Target, 3'-5' exonuclease domain-containing protein 2 from Cytophagales (possibly one domain of it): MFPSQIPKEDIKHLPLMKFDGKIHLINTDDELKEAFHVMAKSDFLGFDTETKPTFNKGEYNQTALIQLSTMTDAYIIRVKELGINNHLKNLLEDREVLKIGISIRDDIKELKKLRPFRPGGFIDLNDIAAELGITQIGMRSLSGIFLKGRVSKSQQTSNWESKELTAGQLSYAATDAWICTKIYTMLQQKGYI

Starting binder, a 63-residue minibinder: SREQQIRDEAAGPRLTREIRRLLRELHKLPKGSPRALAIIAQLEALFAERAPVMQRLREYRKQ

Computed backbone of the complex, before any changes:
């Protein structure tokens, strides 16, 4: 069984989580079409988004990135520039391809502002954690509790709308989605789901 | 086999019900009490039993 909480001090000493698989940066509709055909065959994908931070009260930025990840391949999609095309909309609506995230309610709400869609197959690991008696939620807490790993903050407030995303930004974004995939895989393997 | 699939389809819901029952009781108990520790041990055994059942159930759905 998992602990209900993990002290912040204990998280600091855990190994850093880093995705070491293949990262696919998707800049075009053709690239998204190719990625869709691969992702649509998955039973589940880790899910996260990134948004450029705001500096002034009342400012708003649209979602810059969607990240979708298997255990081996992370797809980083520049949705602010591409929009949500029909392939991506179909994937987000497909109940047979689960999208596994952490604290995803607002992420979905923001994505629907780019294009209306009916979310299908979204699972929030916070809900699974609560069923298991975990009272401390969110990416950092659940990575520490489920995986005994810590999550970098280094790119959290970086400019996700940059023309060229750095290797560090790509690694960070991929890692956050892949952590969700890794948690869900472990929970299935151990019979918690 | 067809026989294994029938057993798994019965076992999955049975194990899930027992796990939910034990989780509800555990949430009401003082942390570290003798009863809570016993329930944790029972839950770990049930999770280990359910893992292969659920894996096979997922595989059946792909066929």
């Amino acid at each position: 069984m998992f602990p209900s909480q993990i002290p912040k001090e204990d998280i600091k000493h855990l190994p850093l989580m880093k995705f070491d698989g293949k990262i696919h940066l998707i800049n075009t509709d053709d690239e998204l079409k190719e990625a869709f055909h691969v992702m649509a065959k998955s039973d589940f994908l880790g899910f996260d988004t990134e948004t450029k931070p705001t500096f002034n009260k009342g400012e708003y930025n649209q979602t810059a990135l969607i990240q979708l990840s298997t255990m081996t391949d992370a797809y980083i999609i520049r949705v602010k520039e591409l929009g949500i095309n029909n392939h991506l909309k179909n994937l987000l609506e497909d109940r047979e391809v689960l999208k596994i995230g952490i604290s995803i309610r607002d992420d979905i709400k923001e994505l629907k502002k780019l294009r209306p869609f009916r979310p299908g197959g979204f699972i929030d690991l916070n809900d699974i954690a609560a069923e298991l008696g975990i009272t401390q939620i969110g990416m950092r807490s659940l990575s520490g509790i489920f995986l005994k790993g810590r999550v970098s903050k280094s790119q959290q407030t970086s400019n996700w709308e940059s023309k060229e995303l750095t290797a560090g930004q790509l690694s960070y974004a991929a890692t956050d989605a892949w952590i969700c995939t890794k948690i869900y895989t472990m929970l299935q393997q151990k019979g918690y789901i | 086999s067809r026989e294994q699939q029938i057993r798994d389809e019965a076992a999955g819901p049975r194990l899930t019900r027992e796990i939910r029952r034990l989780l509800r009781e555990l949430h009401k108990l003082p942390k570290g009490s003798p009863r809570a520790l016993a329930i944790i041990a029972q839950l770990e055994a049930l999770f280990a039993e359910r893992a292969p059942v659920m894996q096979r159930l997922r595989e059946y759905r792909k066929q």

No experiment stands behind these notes: the structures and the binding outcomes alike were computed, and none was measured.

The site is built from separate stretches of the target. Met1, at the start of the chain, lies in a loop, as does Asp43. Ala130, Glu131 and Leu132 belong to a helix that ends near Gly133. Gln188 and Lys190 are helical, and the chain then runs out through Gly191, Tyr192 and Ile193. The surface therefore offers a greasy methionine, an aromatic ring, exposed backbone and charges of both signs.

The binder met this surface mostly with its second helix. In the starting model, Ile40, Leu43, Glu44 and Phe47 gathered around the target's Met1, and Phe47 also reached Tyr192. Further along, Arg50 hydrogen-bonded to the backbone of Gly191 and Tyr192, Ala51 packed against Lys190, Arg58 lay against Gln188, and Lys62 formed a salt bridge with Asp43. The first helix made only light contact, near the target's residues 130 to 133.

Each mutant below was built on the best design so far and compared with it. Try to guess each outcome from the chemistry before reading on.

## Mutant 1: His27Lys/Glu44Asp

His27, on the binder's first helix, only grazed the target's Ala130, Glu131, Leu132 and Gly133. Glu44, on the second helix, did more: it packed on Met1, hydrogen-bonded to that residue's backbone and formed another hydrogen bond with Tyr192. The mutations put a longer, positively charged side chain at 27 and shortened the acid at 44 by one carbon.

The modelled interface improved by a large margin, and this double mutant became the best design so far. Asp44 kept its hydrogen bond to the Met1 backbone but lost the packing and the bond to Tyr192. Lys27 still made only slight contact, with Ala130 and Glu131. Its positive charge near the acidic Glu131 may have helped, but the contacts alone don't account for so large a gain, and the pair doesn't show which mutation mattered.

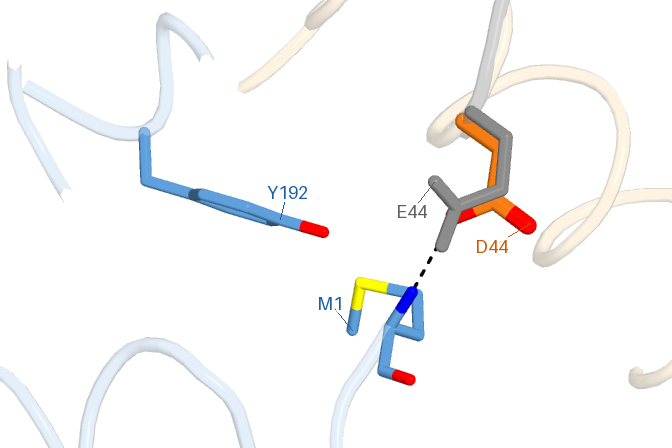
Glu44Asp in close-up with the target's Met1 and Tyr192; the old side chain is gray, the new one orange and the target's residues blue. Dashes in these pictures mark polar contacts in a single prediction; the text goes by what most predictions agree on, which may be fewer bonds.

## Mutant 2: Met54Asn

Met54 sat on the second helix near the end of the target chain shown, where it brushed Ile193. The mutation replaced a flexible, greasy side chain with a shorter, polar one.

Predicted affinity rose plainly, and Asn54 was carried forward. In the model it hydrogen-bonded to the backbone of Ile193. A polar amide probably suits exposed backbone better than methionine did, and because this was a single mutation, the gain belongs to it.

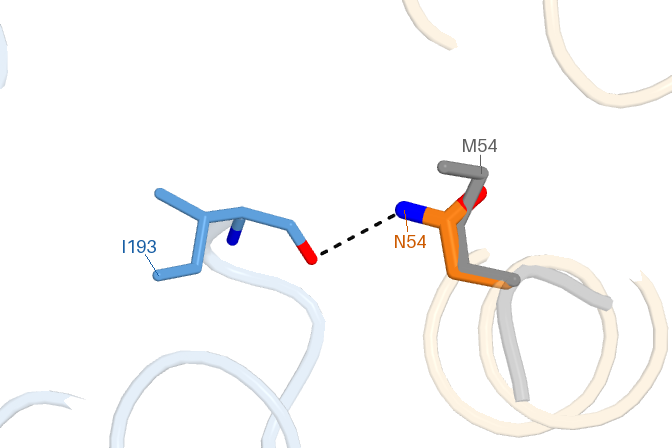
Met54Asn in close-up with the target's Ile193.

## Mutant 3: Leu43Ala/Asp44Ser

These neighbors on the second helix both faced Met1. Leu43 packed on its side chain, while Asp44 hydrogen-bonded to its backbone. Alanine cut the first side chain down to a single methyl group, and serine replaced an acid with a small, neutral alcohol.

The mutant scored far below the best design so far, which stayed in place. Ser44 kept a hydrogen bond to the Met1 backbone, whereas Ala43 hardly reached the residue. Leu23, on the first helix, packed on Met1 in this model, evidently without making up the difference. Lost greasy surface at 43 is a likely cause, though the change at 44 can't be separated from it.

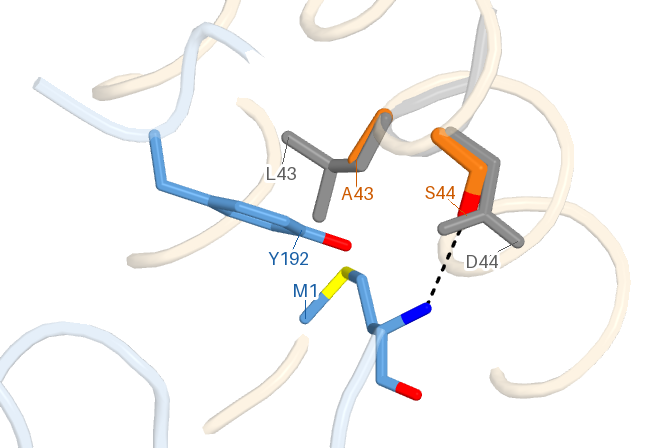
Leu43Ala and Asp44Ser in close-up with the target's Met1 and Tyr192.

## Mutant 4: Ala38Arg/Ile40Glu

Ala38 had no steady contact with the target. Ile40, two residues along the second helix, packed on Met1. This mutant placed a positive charge at 38 and swapped a greasy side chain for an acidic one at 40.

In the prediction it came out level with the best design so far, which was kept. Arg38 also found no steady contact, and Glu40 still packed on Met1. The carbon chain of glutamate may supply enough contact to stand in for isoleucine, although two small opposing effects could also have canceled.

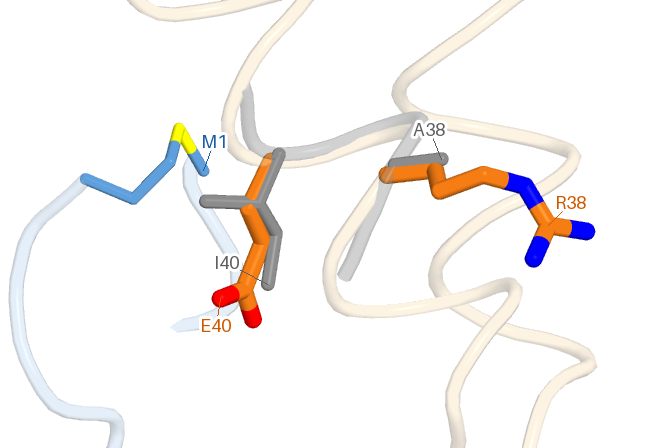
Ala38Arg and Ile40Glu in close-up with the target's Met1.

## Mutant 5: Lys62Glu

Lys62, near the far end of the second helix, formed a salt bridge with the target's Asp43. This single mutation reversed the charge there.

Predicted affinity fell sharply, and the lysine stayed. Glu62 lay close to Asp43, so two negative charges faced each other where an attraction had been. Repulsion is the natural inference.

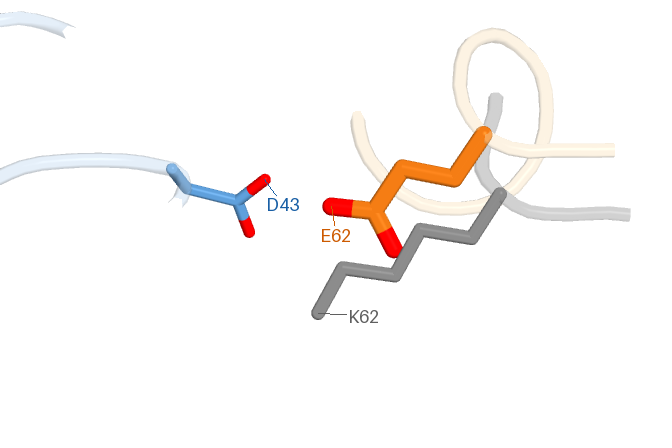
Lys62Glu in close-up with the target's Asp43.

## Mutant 6: Lys27Asn/Ala51His

Lys27 lightly touched Ala130 and Glu131 from the first helix. Ala51, on the second, packed against Lys190. Asparagine is shorter than lysine and uncharged; histidine is much bulkier than alanine.

The modelled interface deteriorated severely, so the best design so far didn't change. The model settled on no reliable placement of the binder, which leaves no new contacts to interpret. The added bulk at 51 may have fitted poorly against Lys190, but the loss of charge at 27 is an equally open explanation.

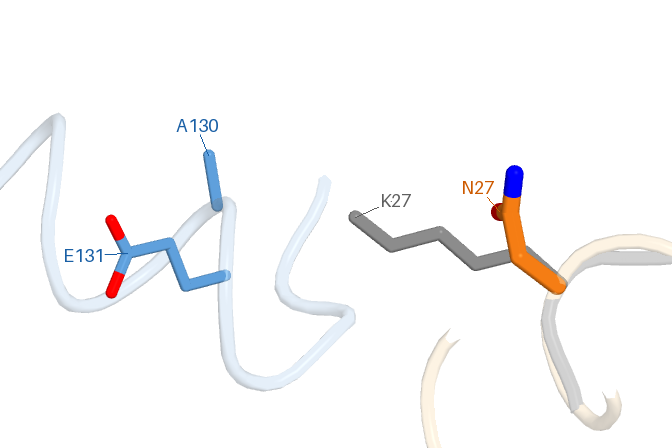
Lys27Asn, laid onto the earlier design's pose, with the target's Ala130 and Glu131.

## Mutant 7: Asp44Pro/Arg50Tyr

Both positions held the target by its backbone: Asp44 through a hydrogen bond to Met1, Arg50 through hydrogen bonds to Gly191 and Tyr192. Proline brought a compact, nonpolar ring to 44, and tyrosine an aromatic one to 50.

The mutant came out far behind in the prediction and was dropped. Again the binder had no dependable position in the model. Both mutations removed a charged side chain that had been hydrogen-bonding, which probably weakened the grip, but their shares can't be divided.

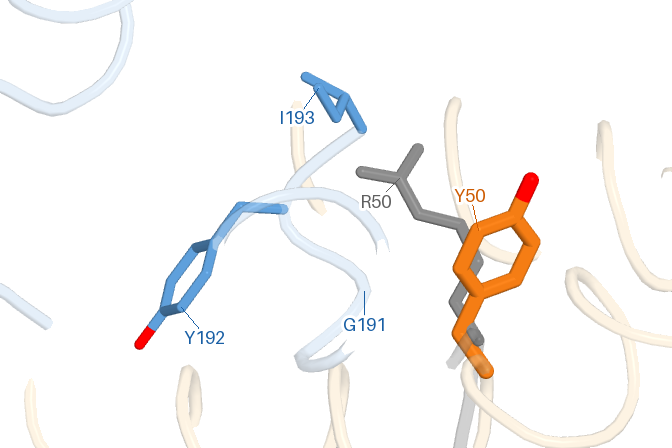
Arg50Tyr, laid onto the earlier design's pose, with the target's Gly191, Tyr192 and Ile193.

## Mutant 8: Leu23Phe

Leu23, on the first helix, made slight contact with Met1 and Glu131. Phenylalanine is larger and aromatic, so it offered more greasy surface in the same place.

Predicted affinity dropped by a wide margin, and Leu23 was retained. Phe23 did pack, on Met1 and Leu132, but Phe47 on the second helix lost its own packing on Met1. The larger ring may have crowded its neighbor, so that a contact gained in one place was paid for in another.

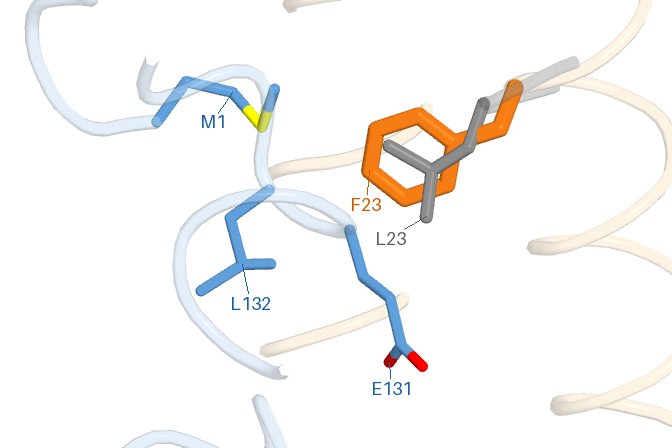
Leu23Phe in close-up with the target's Met1, Glu131 and Leu132.

## Mutant 9: Leu23Phe/Phe47Leu

This mutant repeated the phenylalanine at 23 and added a smaller side chain at 47. In the best design so far, Phe47 packed on Met1, Gly191 and Tyr192, while Leu23 made its slight contacts with Met1 and Glu131.

It scored below the best design so far, plainly but less drastically than Leu23Phe alone. Phe23 packed on Met1, Leu132 and Tyr192, yet Leu47 kept only Tyr192, and Asp44 lost its hydrogen bond to the Met1 backbone. Making room at 47 may have eased some crowding without replacing the contacts that phenylalanine had made there.

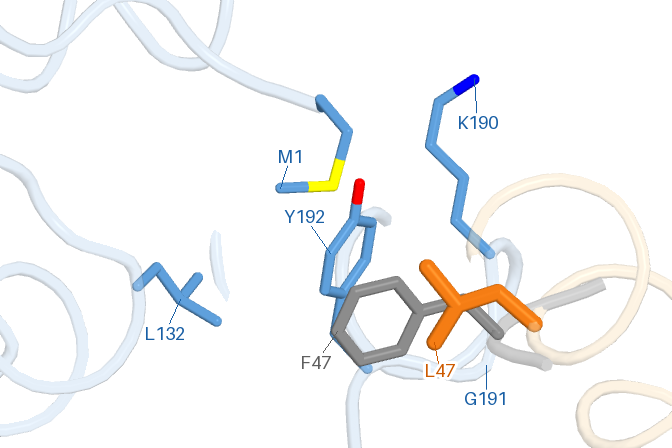
Phe47Leu in close-up with the target's Met1, Leu132, Lys190, Gly191 and Tyr192.

## Mutant 10: Arg58Thr

Arg58 lay against Gln188 from the second helix. Threonine is much shorter and has no charge.

The modelled interface became far worse, and arginine stayed at 58. Thr58 made no steady contact with the target. It was probably too short to cover Gln188, and as a single mutation it shows that this outer position counted in the prediction.

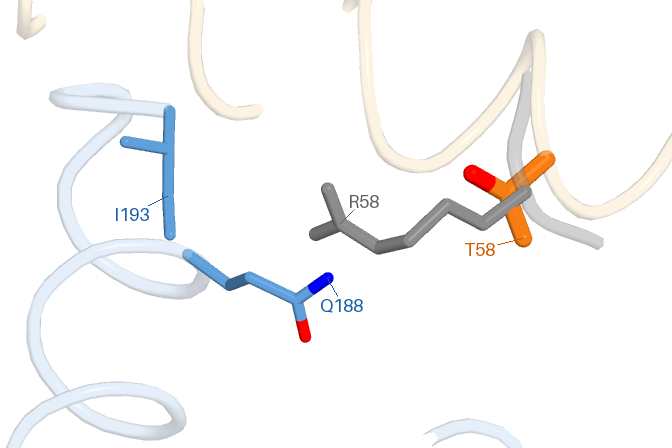
Arg58Thr in close-up with the target's Gln188 and Ile193.

## Mutant 11: Leu23Ile/Asn54Thr

On paper these were mild changes. Isoleucine has the same number of carbons as leucine, arranged differently, and threonine is polar like asparagine. Leu23 lightly touched Met1 and Glu131; Asn54 hydrogen-bonded to the Ile193 backbone.

Even so, predicted affinity fell steeply, and the mutant was set aside. The model gave no trustworthy arrangement for the pair. Threonine lacks asparagine's amide, which may matter at 54, but the contacts don't explain so large a drop.

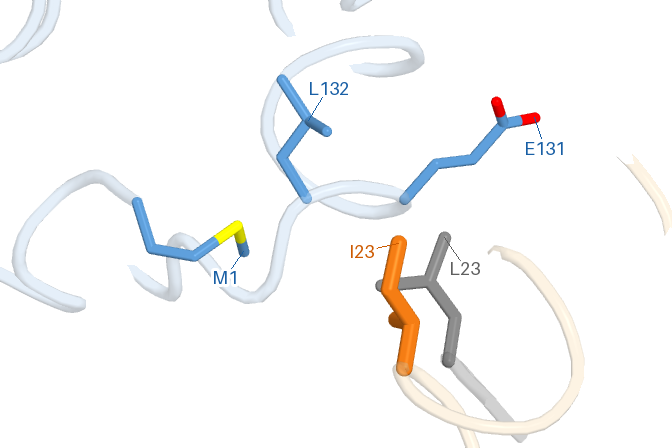
Leu23Ile in close-up with the target's Met1, Glu131 and Leu132.

## Mutant 12: Leu23Asn/Lys27Val

Both mutations fell on the first helix and exchanged the character of two positions. Polar asparagine replaced the leucine near Met1 and Glu131, and greasy valine replaced the lysine near Ala130 and Glu131.

This mutant ranked far below the best design so far, which remained unchanged. No firm binding position emerged from the model. Valine gave up the positive charge beside Glu131, a plausible cost, though the polar group at 23 may have contributed as much.

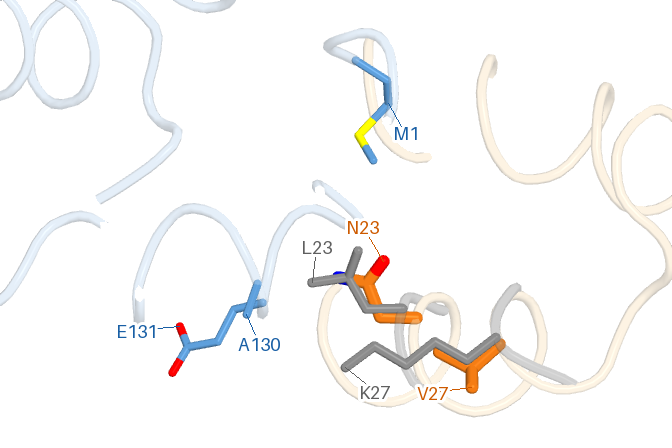
Leu23Asn and Lys27Val, laid onto the earlier design's pose, with the target's Met1, Ala130 and Glu131.

## Mutant 13: Lys27Phe/Asp44Glu

Lys27 was exchanged for a large aromatic residue, while 44 returned to the glutamate of the starting design. Until then Lys27 had touched Ala130 and Glu131 lightly, and Asp44 had hydrogen-bonded to the Met1 backbone.

The prediction put it far behind, and neither mutation was kept. The binder's placement was again unreliable. Glutamate had hydrogen-bonded to Met1 in the starting model, so its presence alone is a weak explanation. Losing the positive charge at 27 may have hurt, but the pair leaves that unproven.

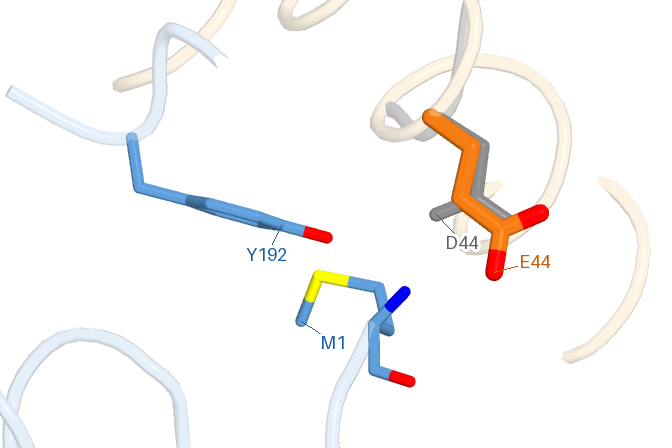
Asp44Glu, laid onto the earlier design's pose, with the target's Met1 and Tyr192.

## Mutant 14: Ile40Lys/Arg50Lys

Ile40 packed on Met1, and Arg50 hydrogen-bonded to the backbone of Gly191 and Tyr192. Lysine at both positions added a charge at 40 and preserved the one at 50.

The modelled interface worsened greatly, and the best design so far stood. No contacts could be read with confidence. Lysine matches arginine's charge but has a smaller hydrogen-bonding group, so charge alone may not be enough at 50. The change at 40 clouds that reading.

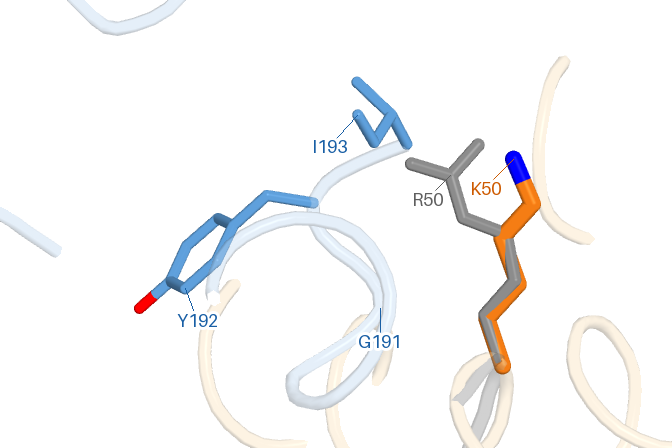
Arg50Lys, laid onto the earlier design's pose, with the target's Gly191, Tyr192 and Ile193.

## Mutant 15: Leu26Tyr/Lys31Glu

Leu26, on the first helix, skimmed Met1. Lys31, in the loop after that helix, had no steady contact with the target. Tyrosine brought a larger aromatic side chain to 26, and glutamate reversed the charge at 31.

This mutant came out clearly ahead in the prediction and became the best design so far. Tyr26 packed on Met1, and Glu31 hydrogen-bonded to Ser4. Nearby, Leu23 packed on Met1, while Lys27 hydrogen-bonded to the Glu131 backbone and packed on Gly133. The larger ring and the new polar contact probably both drew the first helix into use, but their contributions weren't separated.

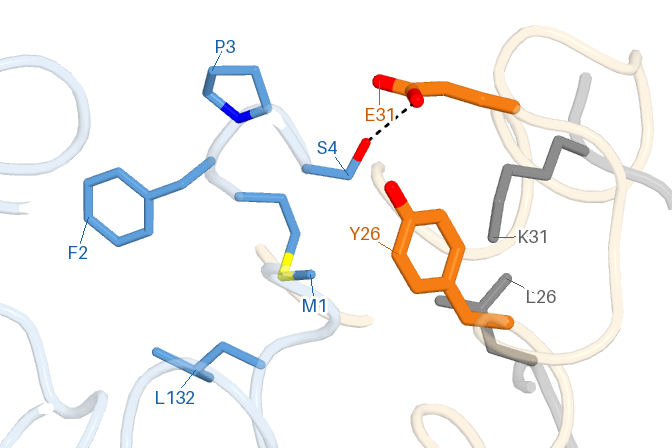
Leu26Tyr and Lys31Glu in close-up with the target's Met1, Phe2, Pro3, Ser4 and Leu132.

## The final design

The last mutant was the overall best, and its predicted affinity stood far above that of the starting design. It carried five mutations: Leu26Tyr, His27Lys, Lys31Glu, Glu44Asp and Met54Asn.

Final binder: SREQQIRDEAAGPRLTREIRRLLREYKKLPEGSPRALAIIAQLDALFAERAPVNQRLREYRKQ

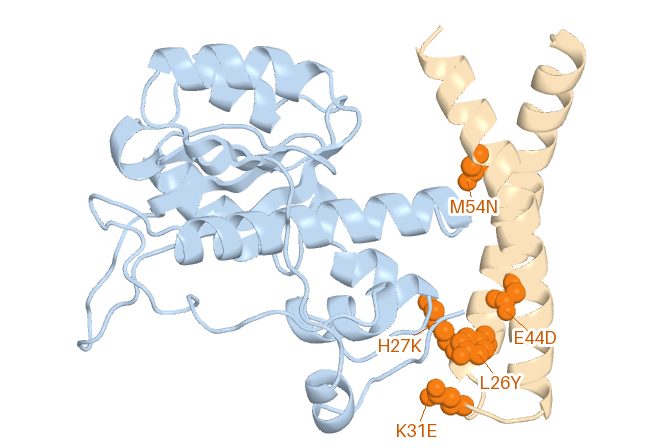
The whole final complex, with the target pale blue, the binder pale orange and the side chains that differ from the start shown as orange spheres.

## What this target wants from a binder

The predictions favored a greasy cluster around the target's Met1, made by binder residues Leu23, Tyr26, Ile40, Leu43 and Phe47. Size mattered as well as greasiness: phenylalanine at 23 lost heavily on its own. Position 40 looked more forgiving, since glutamate there, alongside Ala38Arg, left the outcome unchanged.

Around that cluster, the target's backbone called for polar side chains. Asn54 earned its place at Ile193 as a single mutation. Asp44 at Met1 and Arg50 at Gly191 and Tyr192 are sensible to keep, though their replacements were tested only in pairs. Lys27 suited the area around Glu131, and every replacement tried there lost, again always with a partner. Glu31 near Ser4 is promising but was tested only together with Tyr26.

At the far end of the second helix, the evidence was cleaner. The predictions favored a positive charge at 62 to meet Asp43, and a long side chain at 58 to cover Gln188. What they advised against was an acid facing Asp43, a short residue at 58 and extra bulk at 23. A small residue at 51, against Lys190, remains the cautious choice, because histidine failed there only in company with another mutation.